Researcher: The target is a DUF4176 domain-containing protein from Bacillaceae.

Target sequence: MLLKKNYLPVGSVVGLYNDSRRLLVIGRQMFSETNHVIRDYAAVDYPNGFTDPKEQLVLFNKQDIEVVYHYGYVDQKELQLDELLTEAEAGKKENKEQ

Starting minibinder: GIVQQYVNDKEDGWLYFAFNEDKNGKYTTAQYVIFDKDGNPIERRTAKPEYADEFAKEILKVIEEGENVLSDDELAKELKKVIEKFKDKLQ

Structure prediction before any mutation:
């Protein structure tokens, strides 16, 4: 059965349009308290990672990604999590249409 | 944008492909991963930059032509032929 994976795995390193930073993806479907929306990705600066647990995460969406420097680790657990993330995204669309 | 697809080969495990397509439709990175039956990655290669576009497009062509026509096992075999064709162009 052919399946699509909708999110980059955590551990991916990406660059965004109009941004010179390299970002290490550490989360998906992250709620932004400042903007009251869910963003597709949460990241920290590469290679620094977390240096202060109070440091703000960089939040962005799939369309913001210009380049992938590194694809993170993928195993069956990551594929299964992507299915859950995908279901959550689809359920959100169904609720809005109601 | 990022394109990620995978297919289950019930006899051999999973094949996974990840590509990045730029705004002009050129694939700038291309990776595959082969998993064993237990779901562990056993082979992971990335196309050399100068071959990423060609590799990604050949993989996607096989997927497009084979989905809804080939069984999972048949599709996986066709995809493995592309991987073998490009083995000297992957790292």

Modeller: All structures and outcomes here are predictions, so experiments might show something different.

Researcher: True or false: Q5H, N20Q and D72E together strengthen binding.

Modeller: False; predicted binding gets much weaker, so the start remains the running best. Originally, binder Asn20 hydrogen-bonds to target Glu66 and Tyr71, binder Asp72 bonds to the target's Met1 backbone, and binder Gln5 makes only glancing contact. The variant cannot be placed reliably, and no single substitution can be blamed.

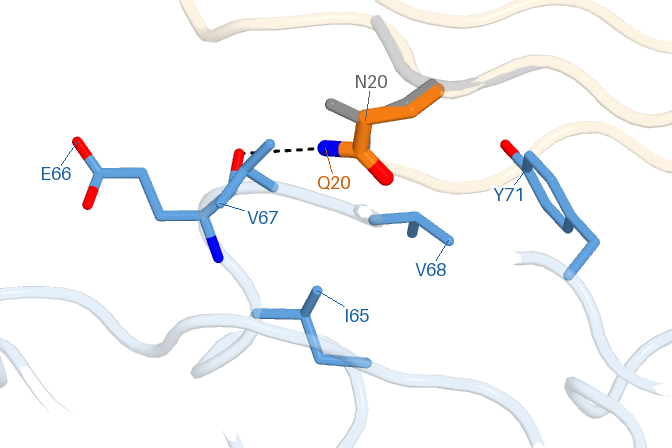
N20Q near target Glu66, Val68 and Tyr71, with the old side chain gray, the new one orange and target residues blue. Only one of the repeated predictions is pictured each time, with dashes for its possible hydrogen bonds; some don't hold up in repeat predictions, and the text doesn't count them.

Researcher: Is N8L affinity-enhancing, affinity-reducing or neutral?

Modeller: Strongly affinity-enhancing in the prediction, and it becomes the running best. Binder Asn8 only grazes target Met1, whereas leucine rests against target Leu2, a good hydrophobic match. Binder Gly1 gains hydrogen bonds to target Tyr17, Ile65 and Glu66, while binder Gln4 loses its backbone pairing with target Lys5. This suggests that the binder's first strand slips into a new register, so the benefit may extend beyond the leucine.

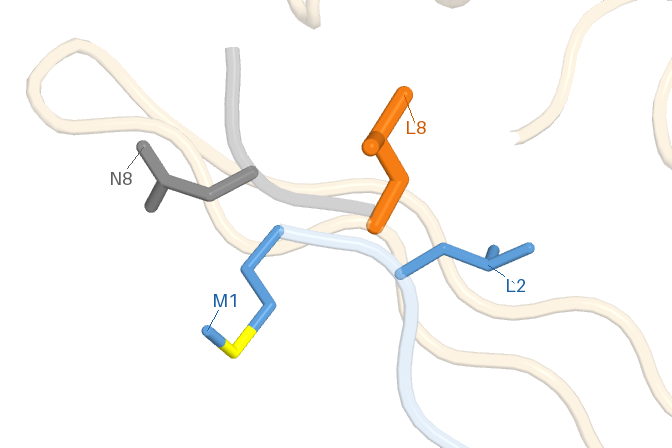
N8L beside target Met1 and Leu2, with the old binder laid onto the new pose.

Researcher: Can D9E be regarded as beneficial for engaging the target?

Modeller: Yes, it is predicted to be beneficial, and it is carried forward. Binder residue 9, on the first strand, keeps its backbone bond to target Met1 and now reaches target Leu3, though it approaches the like charge of target Glu83. Binder Phe35 also gains contact with target Asp75. Which change matters is unclear.

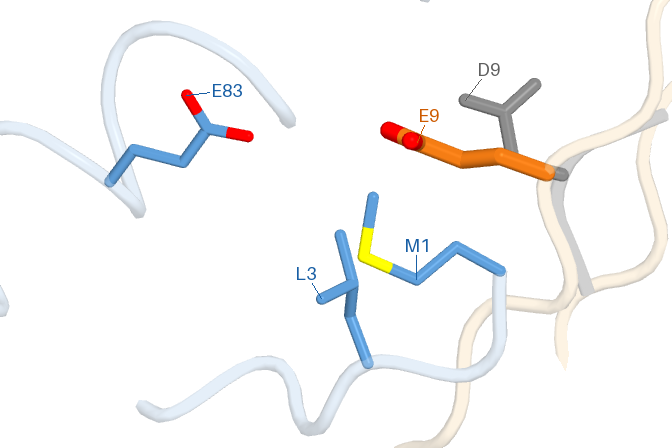
D9E with target Met1, Leu3 and Glu83.

Researcher: True or false: N20E strengthens binding.

Modeller: False; modelled binding gets weaker. On the binder's second strand, Asn20 bonds to the target's Glu66 backbone and, through its own backbone, to target Tyr71. Glutamate trades these for contact with target Val67 and a bond to the target's Val68 backbone. Asparagine's amide can donate a hydrogen bond where a carboxylate cannot, which may explain the preference.

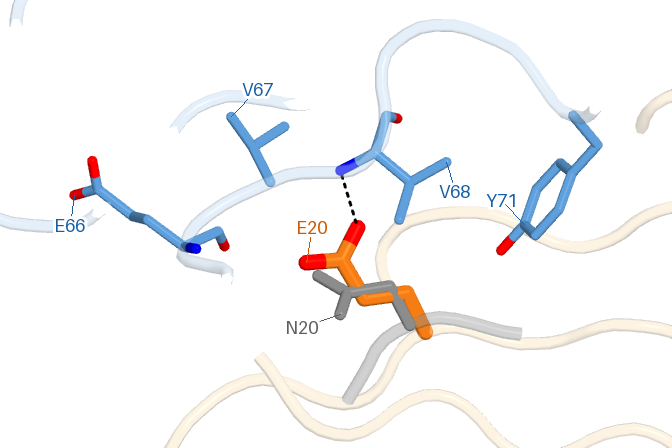
N20E with target Glu66, Val67, Val68 and Tyr71.

Researcher: How would you classify T28K?

Modeller: As affinity-reducing, by prediction. Neither residue at this position on the binder's third strand holds a steady target contact. Binder Asn20 switches its bond from the backbone of target Glu66 to that of Val68, so the harm may be indirect.

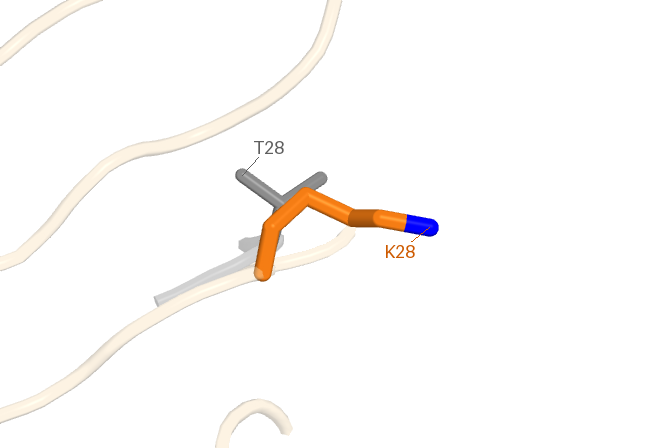
T28K, with no target residue close enough to draw.

Researcher: Can T46S be considered beneficial?

Modeller: No, it is predicted to be inconsequential and is not kept. Neither threonine nor serine engages the target from this spot on the binder's fourth strand. Binder Phe35 loses contact with target Asp75 at no evident cost.

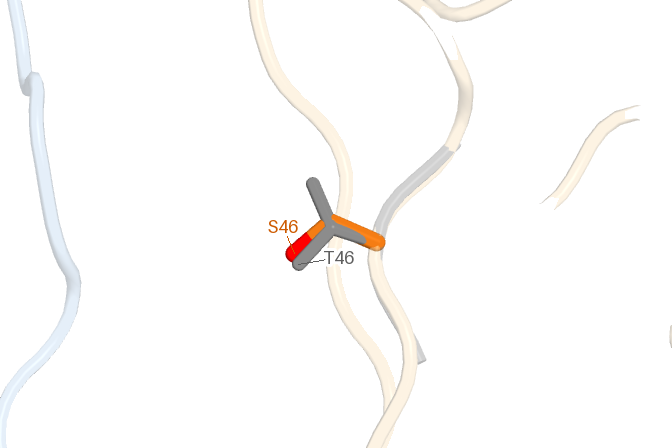
T46S, with no target residue within drawing range.

Researcher: True or false: T29Q strengthens binding.

Modeller: False; computed binding gets much weaker. On the third strand, binder Thr29 lies against target Tyr71 and hydrogen-bonds to it. Glutamine still touches the tyrosine but bonds to the target's Val68 backbone instead. A short hydroxyl side chain probably suits this spacing better than a long amide.

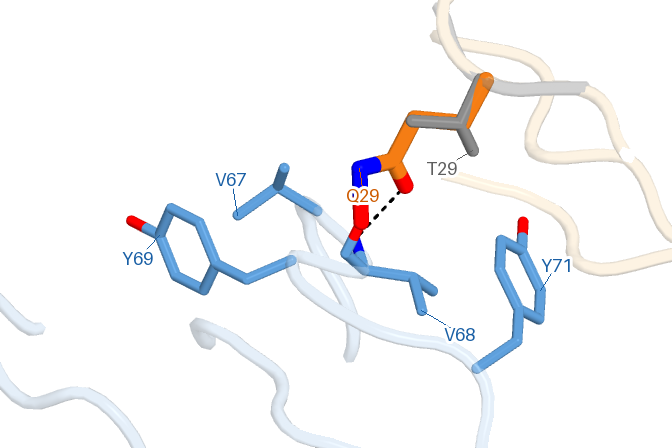
T29Q with target Val68 and Tyr71.

Researcher: Is E9N enhancing, reducing or neutral for affinity?

Modeller: Neutral in the prediction, so the binder keeps Glu9. Asparagine preserves the backbone bond to target Met1 but sheds both the contact with target Leu3 and the like-charge pairing with target Glu83. Those changes may offset each other, or both may matter little.

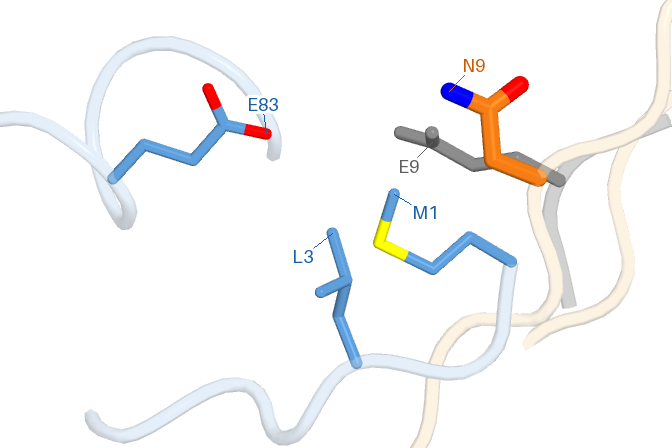
E9N with target Met1, Leu3 and Glu83.

Researcher: Can Q5M, Y16I and A18V together be regarded as beneficial?

Modeller: No, they are predicted to be highly detrimental. In the running best, binder Gln5 contacts target Lys5, Tyr7 and Leu8, while the binder's second-strand Tyr16 and Ala18 meet target Val74 and Tyr71, respectively. No dependable arrangement emerges for the variant, and this step cannot separate the three effects.

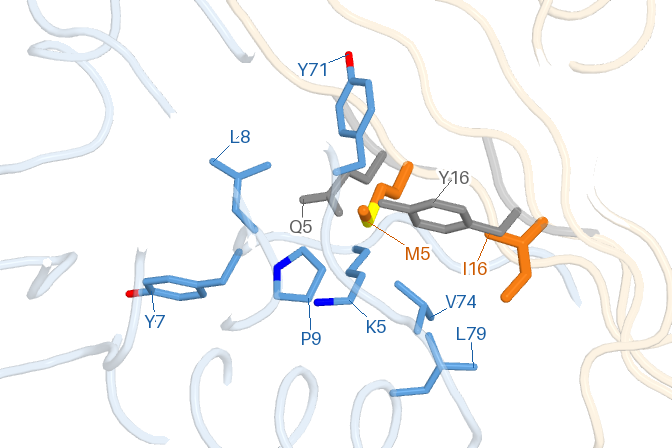
Q5M and Y16I near target Lys5, Tyr7, Leu8 and Val74.

Researcher: True or false: V3T strengthens binding.

Modeller: False; predicted binding falls sharply. Binder Val3, on the first strand, nestles against target Leu8, whereas threonine only brushes target Val68 and Tyr71. Binder Thr29 also loses its bond to that tyrosine. Valine and threonine have similar shapes, so the likely problem is a hydroxyl in a hydrophobic site.

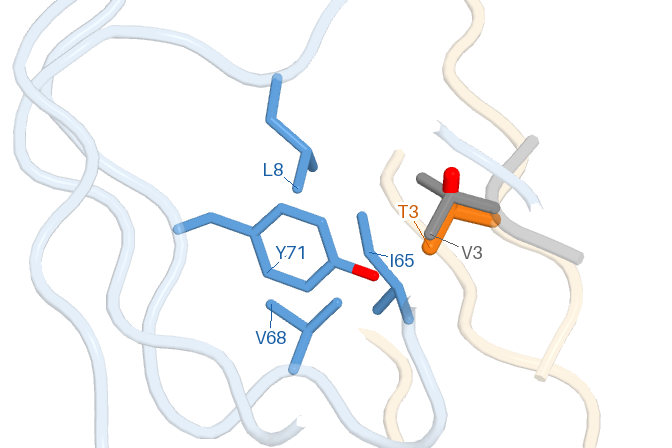
V3T with target Leu8, Ile65, Val68 and Tyr71.

Researcher: How does Q5A classify?

Modeller: As strongly affinity-reducing in the model. Alanine keeps the backbone pairing with target Lys5, but loses glutamine's packing against target Lys5 and Leu8 and its bond to the target's Tyr7 backbone. Binder Gly1 also loses bonds to target Tyr17 and Glu66. Glutamine's length and polar tip appear to anchor the strand.

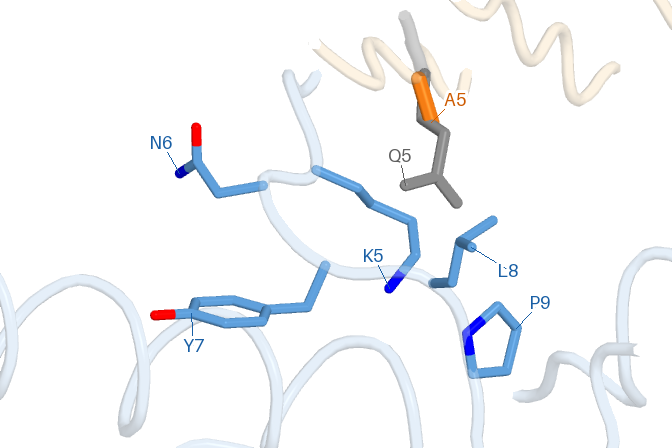
Q5A with target Lys5, Tyr7 and Leu8.

Researcher: Are V7T, E9F and D72E beneficial together?

Modeller: No, the combination is predicted to be detrimental. On the binder's first strand, Thr7 keeps the backbone bond to target Leu3 but loses valine's contact with target Leu79. Binder Phe9 now reaches that leucine, and Glu72, in the binder's second helix, adds packing against target Met1. Polarity at binder position 7 may be the cost, but it is not isolated.

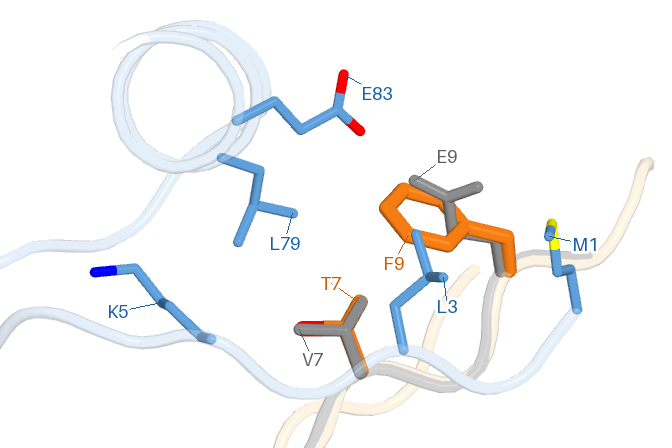
V7T and E9F with target Met1, Leu3, Leu79 and Glu83.

Researcher: True or false: V7E, G39L and P41G strengthen binding.

Modeller: False; binding is expected to be much weaker. Binder Glu7 loses target Leu79 and brings negative charge near target Glu83. In a binder loop, Leu39 gains contact with target Gln76, while Gly41 gives up proline's contact with target Tyr73. Repulsion, lost packing and a looser loop could all contribute.

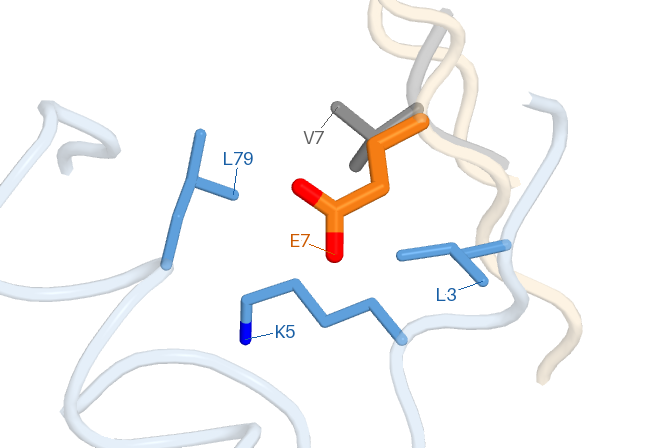
V7E with target Leu3, Lys5 and Leu79.

Researcher: Classify the variant combining T29S, F35L and K77E.

Modeller: Affinity-enhancing, as modelled, and it becomes the running best. Binder Ser29 retains the hydrogen bond and packing with target Tyr71. On the same strand, binder Leu35 touches target Asp75 and Leu79, where phenylalanine touches Val74 and Asp75. Binder residue 77, in the second helix, has no lasting contact either way. The credit belongs to the set.

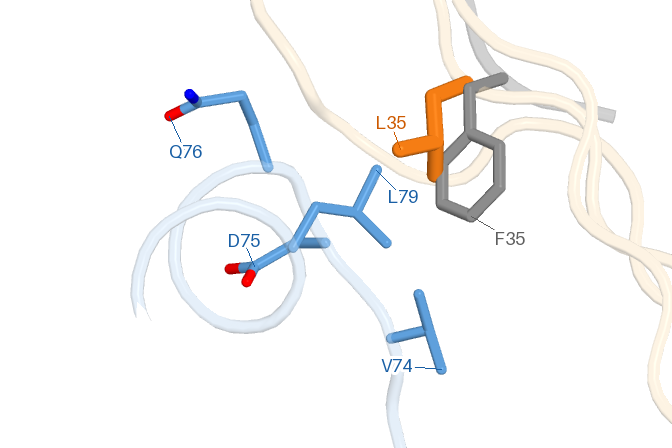
F35L with target Val74, Asp75, Gln76 and Leu79.

Researcher: Can Q5W, V7I and E9I be regarded as beneficial?

Modeller: No, they are detrimental in the prediction. Binder positions 5, 7 and 9 lose their backbone bonds to target Lys5, Leu3 and Met1. The tryptophan lies along target Leu2 to Lys4, binder Ile7 meets target Leu2, and binder Ile9 disengages. Binder Gln4 pairs with target Lys5 again and binder Gly1 loses its bonds, suggesting a return to the starting register.

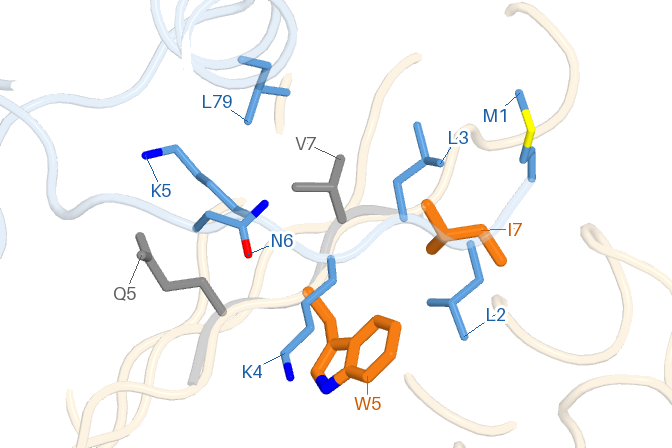
Q5W and V7I with target Leu2, Leu3, Lys4 and Lys5.

Researcher: True or false: R44L strengthens binding.

Modeller: False; predicted binding is essentially unchanged, and arginine stays. From the fourth strand, binder Arg44 hydrogen-bonds to target His70 and the Tyr71 backbone, while leucine makes no steady contact. Those bonds seem dispensable, perhaps because water can replace them.

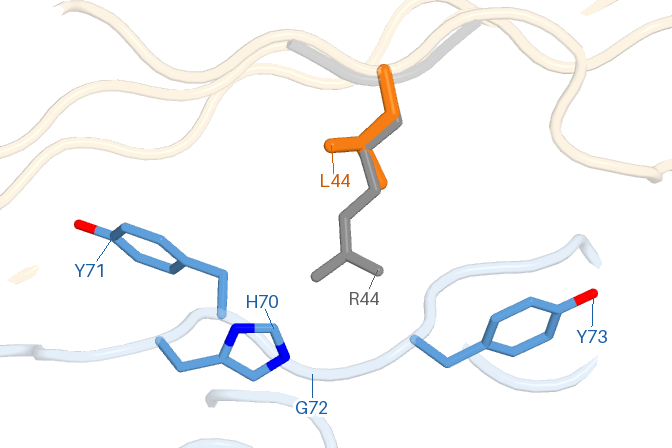
R44L with target His70, Tyr71, Gly72 and Tyr73.

Researcher: Which class does E67Y fall into?

Modeller: Neutral for computed affinity, so it is not kept. Glutamate and tyrosine both lean against target Leu2 from this binder loop, while binder Tyr6 loses its contact with that leucine. The ring brings no apparent net gain.

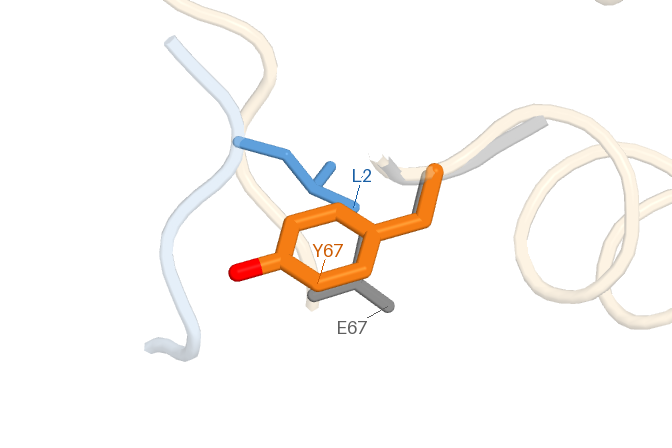
E67Y beside target Leu2.

Researcher: Can Y16F be considered beneficial?

Modeller: No, it is predicted to be detrimental. Both rings sit against target Lys5 and Val74 from the binder's second strand. The hydroxyl seems to matter, but the contacts do not explain why.

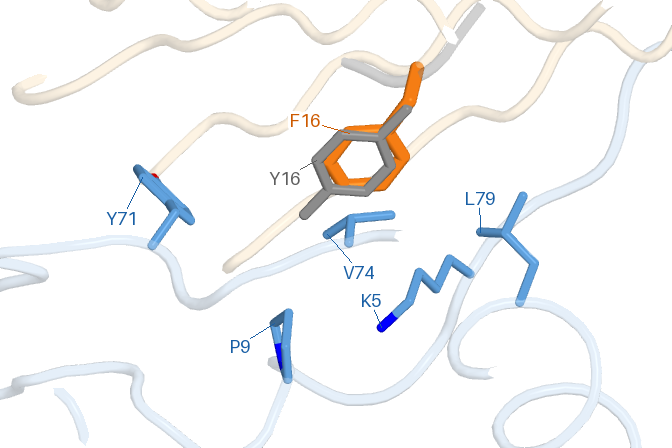
Y16F with target Lys5, Pro9, Tyr71 and Val74.

Researcher: Which design is best overall?

Modeller: The one carrying N8L, D9E, T29S, F35L and K77E. It is predicted to bind far better than the start, with a confidently modelled interface.

Final sequence: GIVQQYVLEKEDGWLYFAFNEDKNGKYTSAQYVILDKDGNPIERRTAKPEYADEFAKEILKVIEEGENVLSDDELAEELKKVIEKFKDKLQ

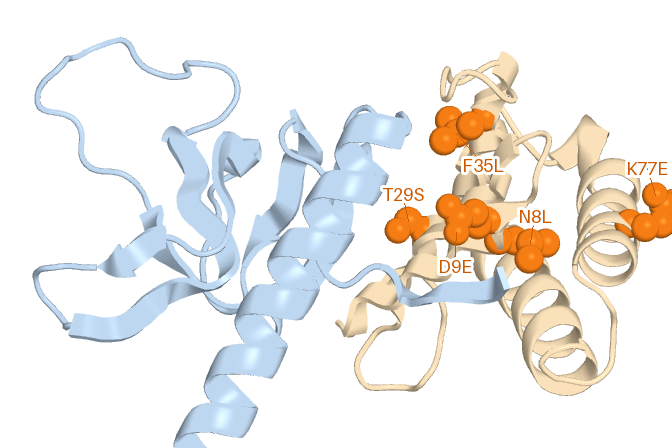
The whole final complex, with the target pale blue, the binder pale orange and side chains that differ from the start as orange spheres.

Researcher: What does this target want from a binder?

Modeller: The predictions favor a first strand whose positions 5, 7 and 9 pair with the backbone of target Lys5, Leu3 and Met1, with binder Gly1 held by target Tyr17, Ile65 and Glu66. Along that binder strand, they favor hydrophobic Val3 and Leu8, the long polar Gln5, and probably a nonpolar residue at 7. Elsewhere on the binder, they favor tyrosine at 16, asparagine at 20 and a small hydroxyl side chain at 29 facing target Tyr71. Binder positions 9, 44, 46 and 67 tolerate some change.

They argue against polarity at binder position 3, truncation at 5, phenylalanine at 16, glutamate at 20, lysine at 28 and a long amide at 29. Combinations that disturb the strand's register also appear worth avoiding.